Side-chain swaps in a minibinder for an abortive infection protein

The target is an abortive infection bacteriophage resistance protein from Pasteurellaceae, or possibly one domain of it: MKPQKIWKSFQEQLDLLDERELVIEDKKNALGYLKKIGYYRLSGYLYSFRQIDEENPKNRLDNFISGSRFEDVKALYLFDKKLRQLALDALERIEIAL

The starting design is an 87-residue minibinder: MKFNSLNALFNLFYIILSDEELKKVIGEEVSEKLKKLEKDIKELFEEFISLTPNDDFYEEIDDYIYRRIFPRLKIIYKKLKKKIKKQ

In silico complex, binder last:
Amino acid sequence: MKPQKIWKSFQEQLDLLDERELVIEDKKNALGYLKKIGYYRLSGYLYSFRQIDEENPKNRLDNFISGSRFEDVKALYLFDKKLRQLALDALERIEIAL
Amino acid sequence: MKFNSLNALFNLFYIILSDEELKKVIGEEVSEKLKKLEKDIKELFEEFISLTPNDDFYEEIDDYIYRRIFPRLKIIYKKLKKKIKKQ
Repeated sequence: MKPQKIWKSFQEQLDLLDERELVIEDKKNALGYLKKIGYYRLSGYLYSFRQIDEENPKNRLDNFISGSRFEDVKALYLFDKKLRQLALDALERIEIAL
Repeated sequence: MKFNSLNALFNLFYIILSDEELKKVIGEEVSEKLKKLEKDIKELFEEFISLTPNDDFYEEIDDYIYRRIFPRLKIIYKKLKKKIKKQ
């Protein structure tokens, strides 16, 4: 379990992801996205790329699936955000127009 | 099956947009907005293909559709059907 009360910089967060073998092709750009999105929100999408514990498949390991990229995690976040915003905004406008 | 709720959603769009009685009450504005929503969702999922290495995220998205999107489209459908009865 990670220390809960230790301050971590955005750079330290990025270093941890790199240490766990997430492929980060442009670290400066990835750092900017970490600052913009926040680690808490991003962590939900990171979960899908963590290795599955073969002996206990409901658990995930700390390391990422081989070949997982920060850009893949970003794409997943953007898809989810786009779907939720598109559907809710469009449905509300249709409901008003009825 | 994968995306059961998404498939149900597209079937409901088809029912609403192809129903001859609903065409009489749907109006051009609502019809165009429904067509655009259907198209935008379809295009978004076409871009989505192969974003994640496992099915867990796909199941979460399908559950979101089931809980948050599909019921609202059903309500729209029911309201349109009520307009038919008033005519």

The site is mostly helical and rich in nonpolar side chains, including the target's F79, L83, L91, I94 and L98. The binder meets it with its third and fourth helices. All structures and binding outcomes here are computed, and none has been tested by experiment. Every swap is in the binder, and each variant is compared with the parent sequence, meaning the best design so far.

Were the binder to carry E29P, F45D and K79L, how would it fare against the parent sequence?

Result: Far worse, by prediction. No reliable pose emerges. In the parent, these binder positions touch the target's A97, F79 with L83, and L98, respectively. A helical proline and a charge on a nonpolar patch are both plausible liabilities, but they cannot be separated here.

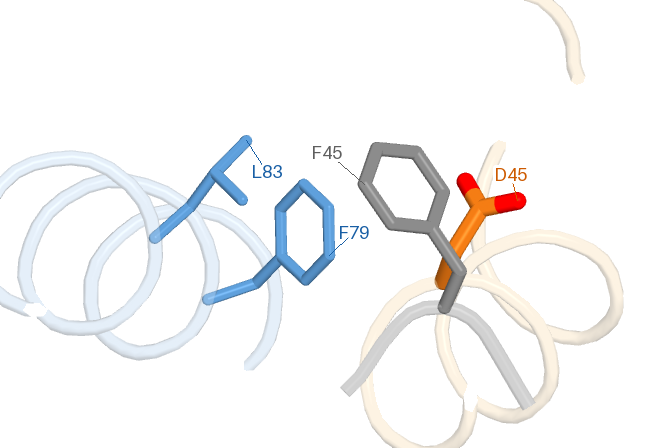
F45D beside the target's F79 and L83, with the old side chain gray, the new one orange and target residues blue. In every panel, a dashed line is a polar contact in that particular model; the description keeps to bonds found in a majority of the models.

After R72P, is the binder expected to bind more or less avidly?

Result: Much less avidly, it seems. Proline keeps arginine's contact with the target's L91 but loses its salt bridge to E95. Contacts with the target's Y45 and A97 also go, so proline may disturb how the fourth helix sits.

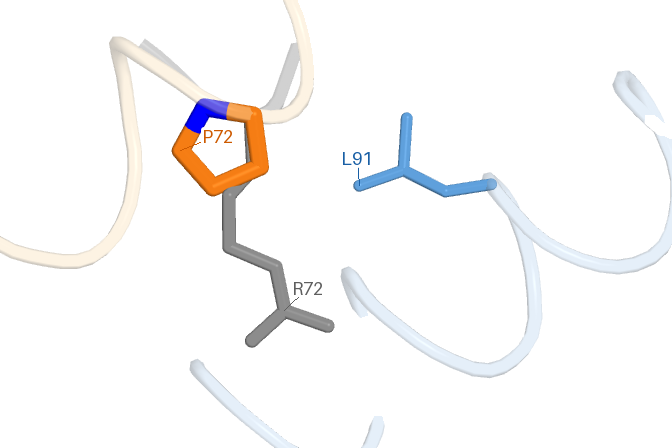
R72P near the target's L91, with the old binder overlaid on the new pose.

Assuming a variant with D40V, L44Y and R72H were built, would it beat the parent sequence?

Result: Probably not; it is predicted to fall far short. The original residues cover the target's F79, K82, L83, L86 and L91 and pair with its E95. The variant has no dependable pose, leaving the responsible swap unclear.

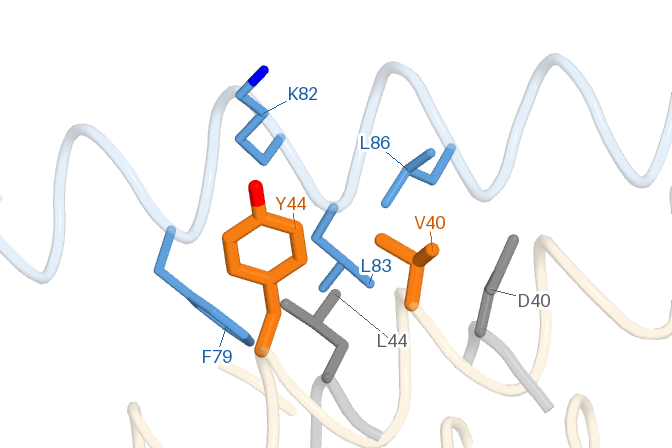
L44Y and D40V with the target's F79, K82, L83 and L86.

Is R72K a good idea or a bad idea for binding?

Result: A bad idea here; predicted binding drops. Lysine touches the target's L88 and L91 but gives up the salt bridge to E95, which the binder's K79 picks up. Contacts with the target's Y45, A75 and A97 disappear, so preserving the charge does not preserve the whole fit.

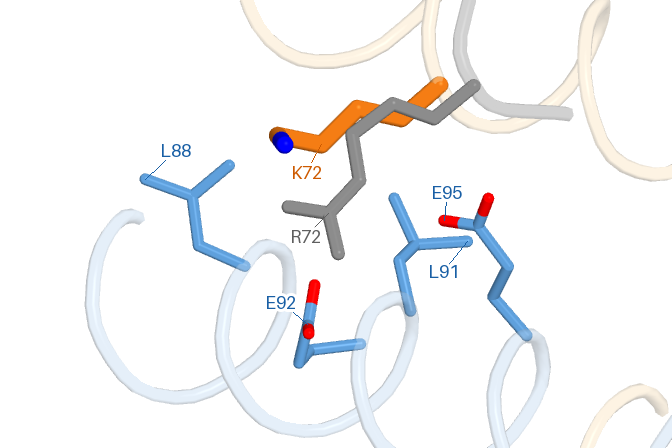
R72K among the target's L88, L91, E92 and E95.

Is the Y64W variant worse at binding than the parent sequence?

Result: No, they are predicted to be comparable. The larger ring still lies against the target's L83 and R84 and also reaches L88. Elsewhere, the binder's F48 leaves the target's L76, and its E29 leaves A97, perhaps offsetting the gain. Tyrosine stays.

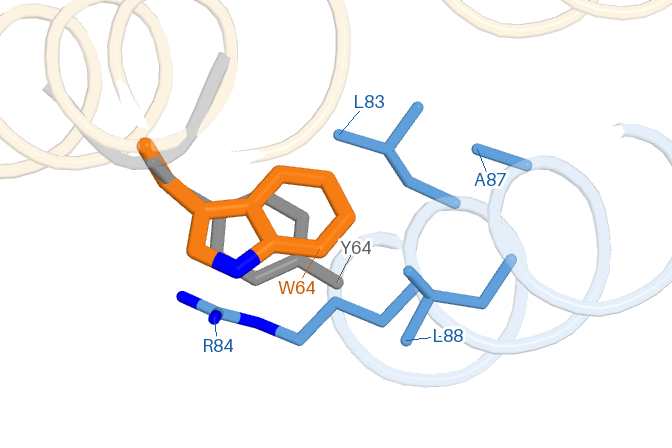
Y64W with the target's L83, R84, A87 and L88.

Is the L34R variant predicted to improve on the parent sequence?

Result: No, it is a large step backward. The binder's L34, on the third helix, rests against the target's I94, and arginine there yields no credible pose. A long, charged side chain probably suits this greasy contact poorly.

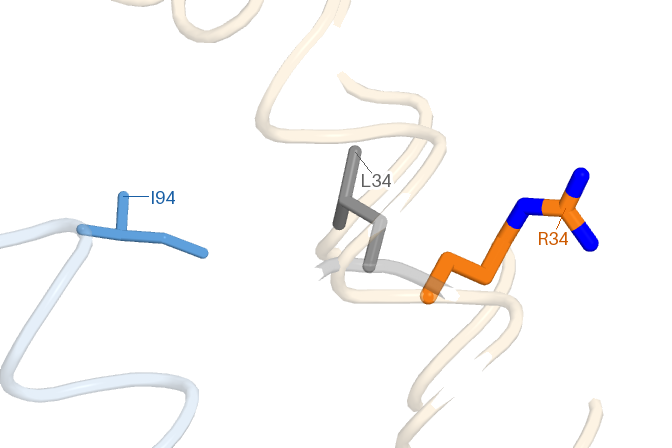
L34R beside the target's I94.

How would a binder carrying E29Y, F45Q and F48H fare against the parent sequence?

Result: Likely far worse, and the model cannot place it reliably. The binder's E29 originally touches the target's A97, while its two phenylalanines cover the target's L76, F79 and L83. Making both more polar may weaken that patch, though no swap is isolated.

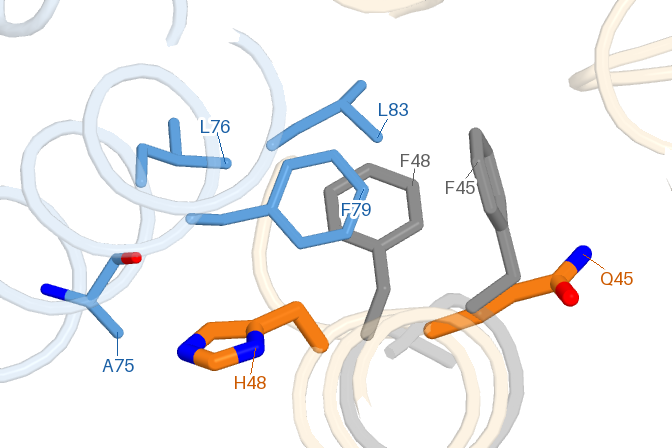
F48H and F45Q with the target's A75, L76, F79 and L83.

With L34A, I41V and L80Y, does modelled binding become more or less avid?

Result: Much less avid, and the pose moves. The binder's A34 cannot hold leucine's contact with the target's I94, and its Y80 only grazes L98, where leucine sat snugly. Its V41 gains the target's L83, which may not make up for the looser packing at the helix end.

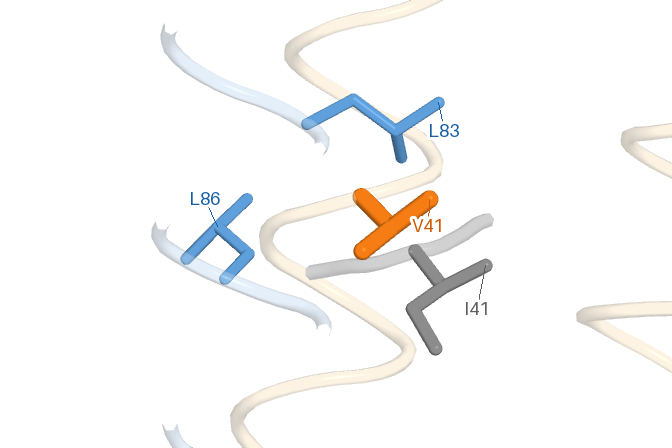
I41V near the target's L83 and L86.

If built, would a variant with D40Q, F57L and K79E outdo the parent sequence?

Result: Probably not; it falls short in the prediction. The binder's Q40 and E79 keep their predecessors' contacts with the target's L86 and L98. Its L57 retains the target's L76 but loses Y45 and F79, making the missing aromatic ring a suspect, though an unproven one.

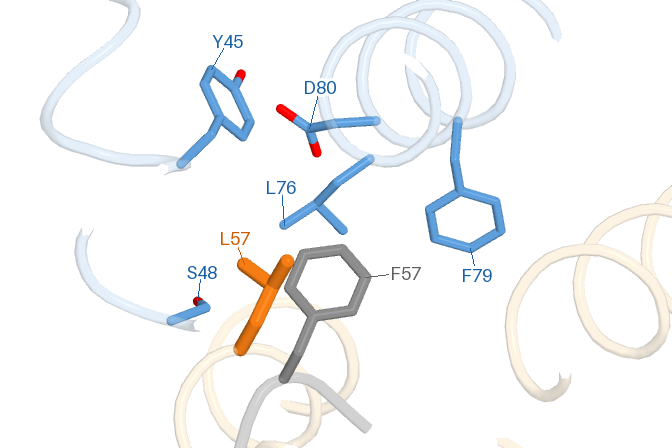
F57L among the target's Y45, S48, L76, F79 and D80.

What about F45Y: good or bad for binding?

Result: Bad; predicted binding drops sharply, with no trustworthy pose. The binder's F45 sits against the target's F79 and L83, and tyrosine adds only a hydroxyl. Together with the earlier aspartate and glutamine variants, this suggests a spot with little tolerance for polar groups.

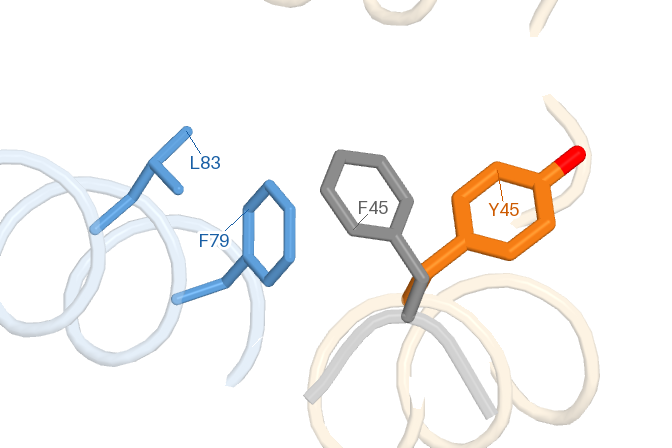
F45Y beside the target's F79 and L83.

Does a variant with L51E, D56T and I61A bind worse than the parent sequence?

Result: No, it is predicted to bind better, and it becomes the parent. The binder's E51 leaves the target's A75 and brushes R69. Its T56 trades a salt bridge with the target's R60 for contact with F49, and its A61 keeps F79 but releases L83. The pose shifts, bringing the binder's F48 onto the target's A75 and L78. Smaller side chains may permit this reseating, but the credit belongs to the group.

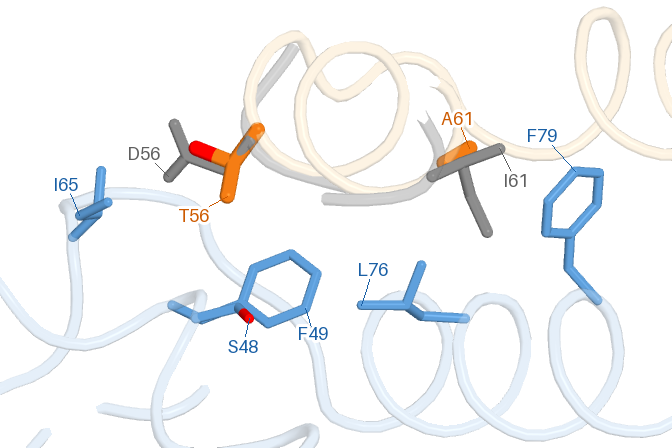
I61A and D56T with the target's S48, F49, I65, L76 and F79, the old binder overlaid on the new pose.

Would V30I count as a predicted improvement on the parent sequence?

Result: No, they are roughly equal. The slightly longer side chain keeps the target's I94 and adds A97. This edge of the site seems to have room for it without rewarding it, and valine stays.

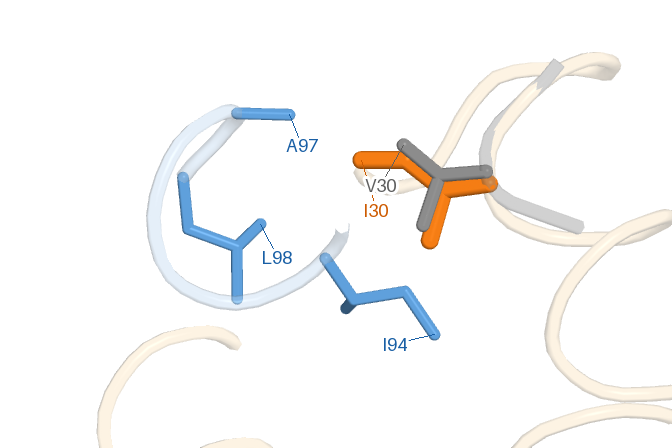
V30I with the target's I94, A97 and L98.

Were the binder given L34D, L44F and A61W, how would it compare with the parent sequence?

Result: Likely far worse; no convincing pose is found. The swaps put a charge where the binder meets the target's I94, and bulky rings at positions that meet F79. Either could plausibly spoil the fit.

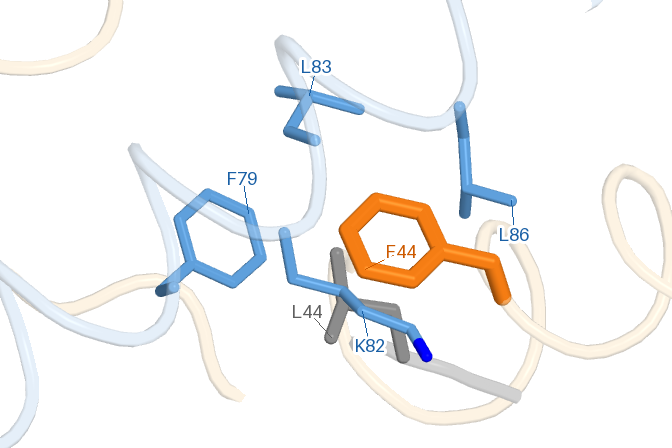
L44F with the target's F79, K82, L83 and L86.

After R72P in the current parent sequence, is binding predicted to be more or less avid?

Result: Apparently neither, and arginine stays. Proline again keeps the target's L91 and loses E95, which now pairs with the binder's K79. That backup also appeared with R72K without preventing a drop, so it cannot fully explain the tolerance. The swap's cost seems to depend on the surrounding design.

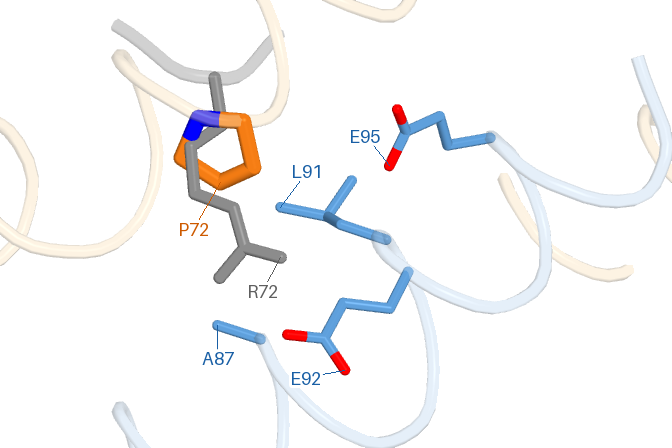
R72P among the target's A87, L91, E92 and E95.

Assuming the I26L variant were made, would it beat the parent sequence?

Result: Most likely yes, by prediction, and the swap is kept. Both side chains, on the second helix, only skim the target's L98. Farther away, the binder's T52, T56 and Y64 gain contacts with the target's D72, S48 and F79, respectively, while its R68 leaves L83. The local contact does not explain the gain, which may be indirect.

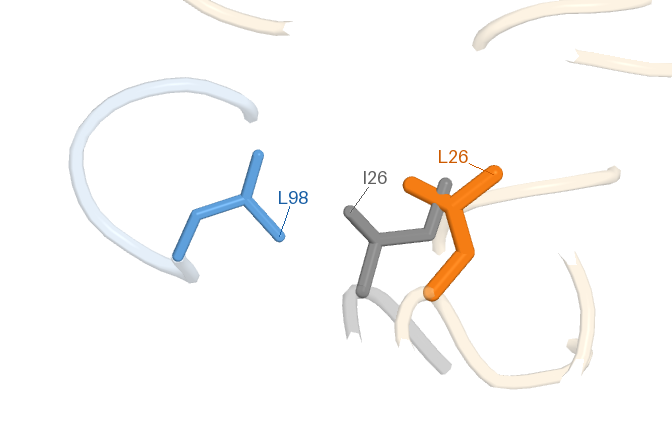
I26L near the target's L98.

Are T52S, I65G and I69M together a good idea for binding?

Result: A bad idea; modelled binding falls steeply and the pose changes. The binder's S52 lacks threonine's contacts with the target's D72 and A75. Its G65 and M69 both give up the target's L83, although methionine keeps A87 and L91 and adds L88. Lost packing and a helix-weakening glycine may both contribute.

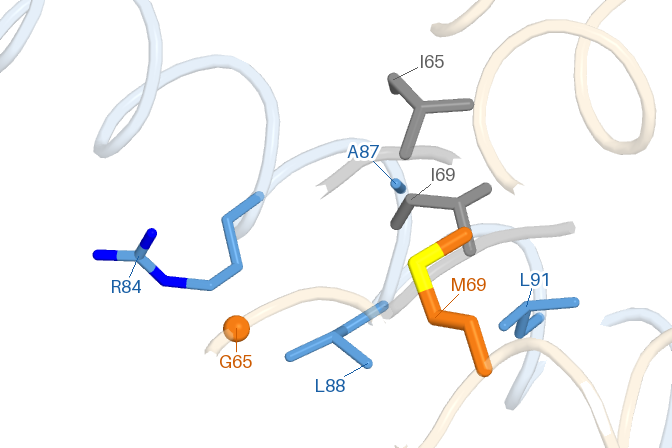
I69M and I65G with the target's R84, A87, L88 and L91, the old binder overlaid on the new pose.

Is the L44Y variant worse at binding than the parent sequence?

Result: Yes, far worse in the prediction. Tyrosine keeps the target's F79 and K82 but loses L83, and the binder's E47 loses its salt bridge to K82. Both earlier variants with a ring here also fared badly, suggesting a space better shaped for leucine.

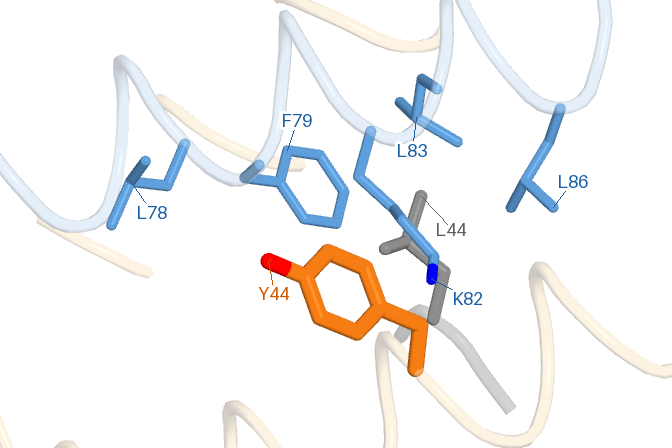
L44Y among the target's L78, F79, K82, L83 and L86.

Is P53D predicted to be an improvement on the parent sequence?

Result: Yes, and it is carried forward. The loop proline grazes the target's R69, while aspartate makes no lasting contact. However, the binder's E51 gains a backbone hydrogen bond to R69, and its T52 trades packing on the target's D72 and A75 for a hydrogen bond to D72. Removing proline may free the loop to make these bonds.

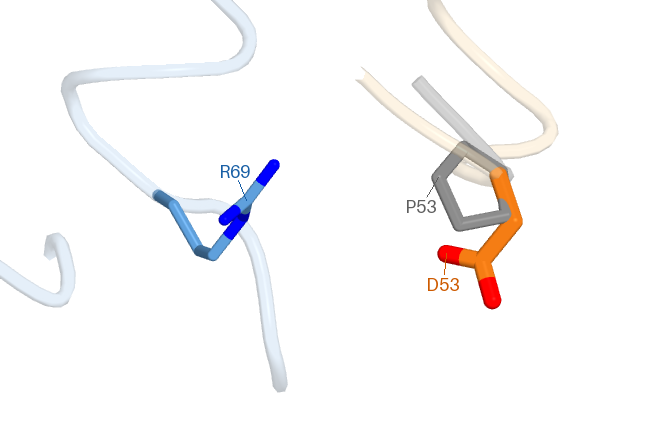
P53D near the target's R69.

With R72K in this parent sequence, how would the binder fare?

Result: Likely on par, so arginine remains. Lysine keeps the target's L91 but loses the salt bridge to E95, against which the binder's I75 and K79 now rest. As with proline, a swap that hurt the starting design appears tolerable in a later one.

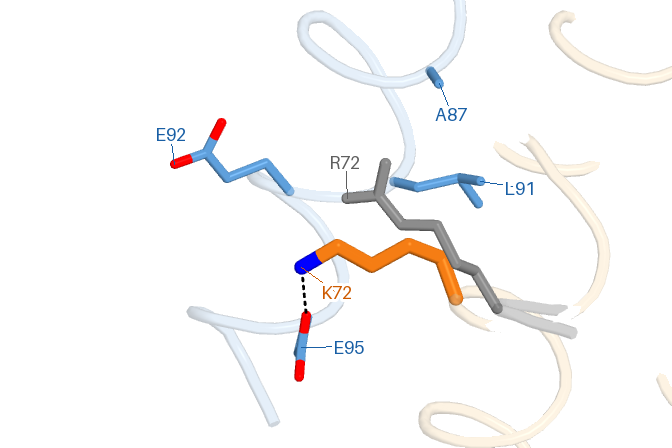
R72K with the target's A87, L91, E92 and E95.

The best design overall carries I26L, L51E, P53D, D56T and I61A, and is predicted to bind far better than the start, with a confidently modelled interface: MKFNSLNALFNLFYIILSDEELKKVLGEEVSEKLKKLEKDIKELFEEFISETDNDTFYEEADDYIYRRIFPRLKIIYKKLKKKIKKQ

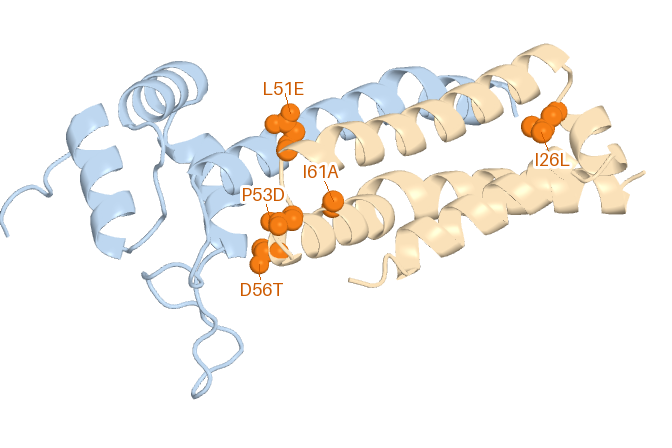
The final complex, with the target pale blue, the binder pale orange and side chains that differ from the start as orange spheres.

What does this target want from a binder? The predictions favor nonpolar side chains that fit closely along its exposed helix. Single swaps make the clearest case for the binder's L34 against the target's I94, its L44 against F79, K82 and L83, and its F45 against F79. The binder's F48, F57, I65, I69, I76 and L80 extend that cover, though none was tested alone. Binder position 64 accepts either large aromatic tried, and position 30 either valine or isoleucine.

Around the edges, the predictions favor aspartate over proline at binder position 53, with the neighboring E51 and T52 hydrogen-bonding to the target's R69 and D72. They also favor leucine at position 26 and, as a set, E51, T56 and A61. The binder's R72 pairs with the target's E95 but seems less essential in the later designs. The changes to avoid, by prediction, are charge at binder position 34, a ring at 44 and polar groups at 45.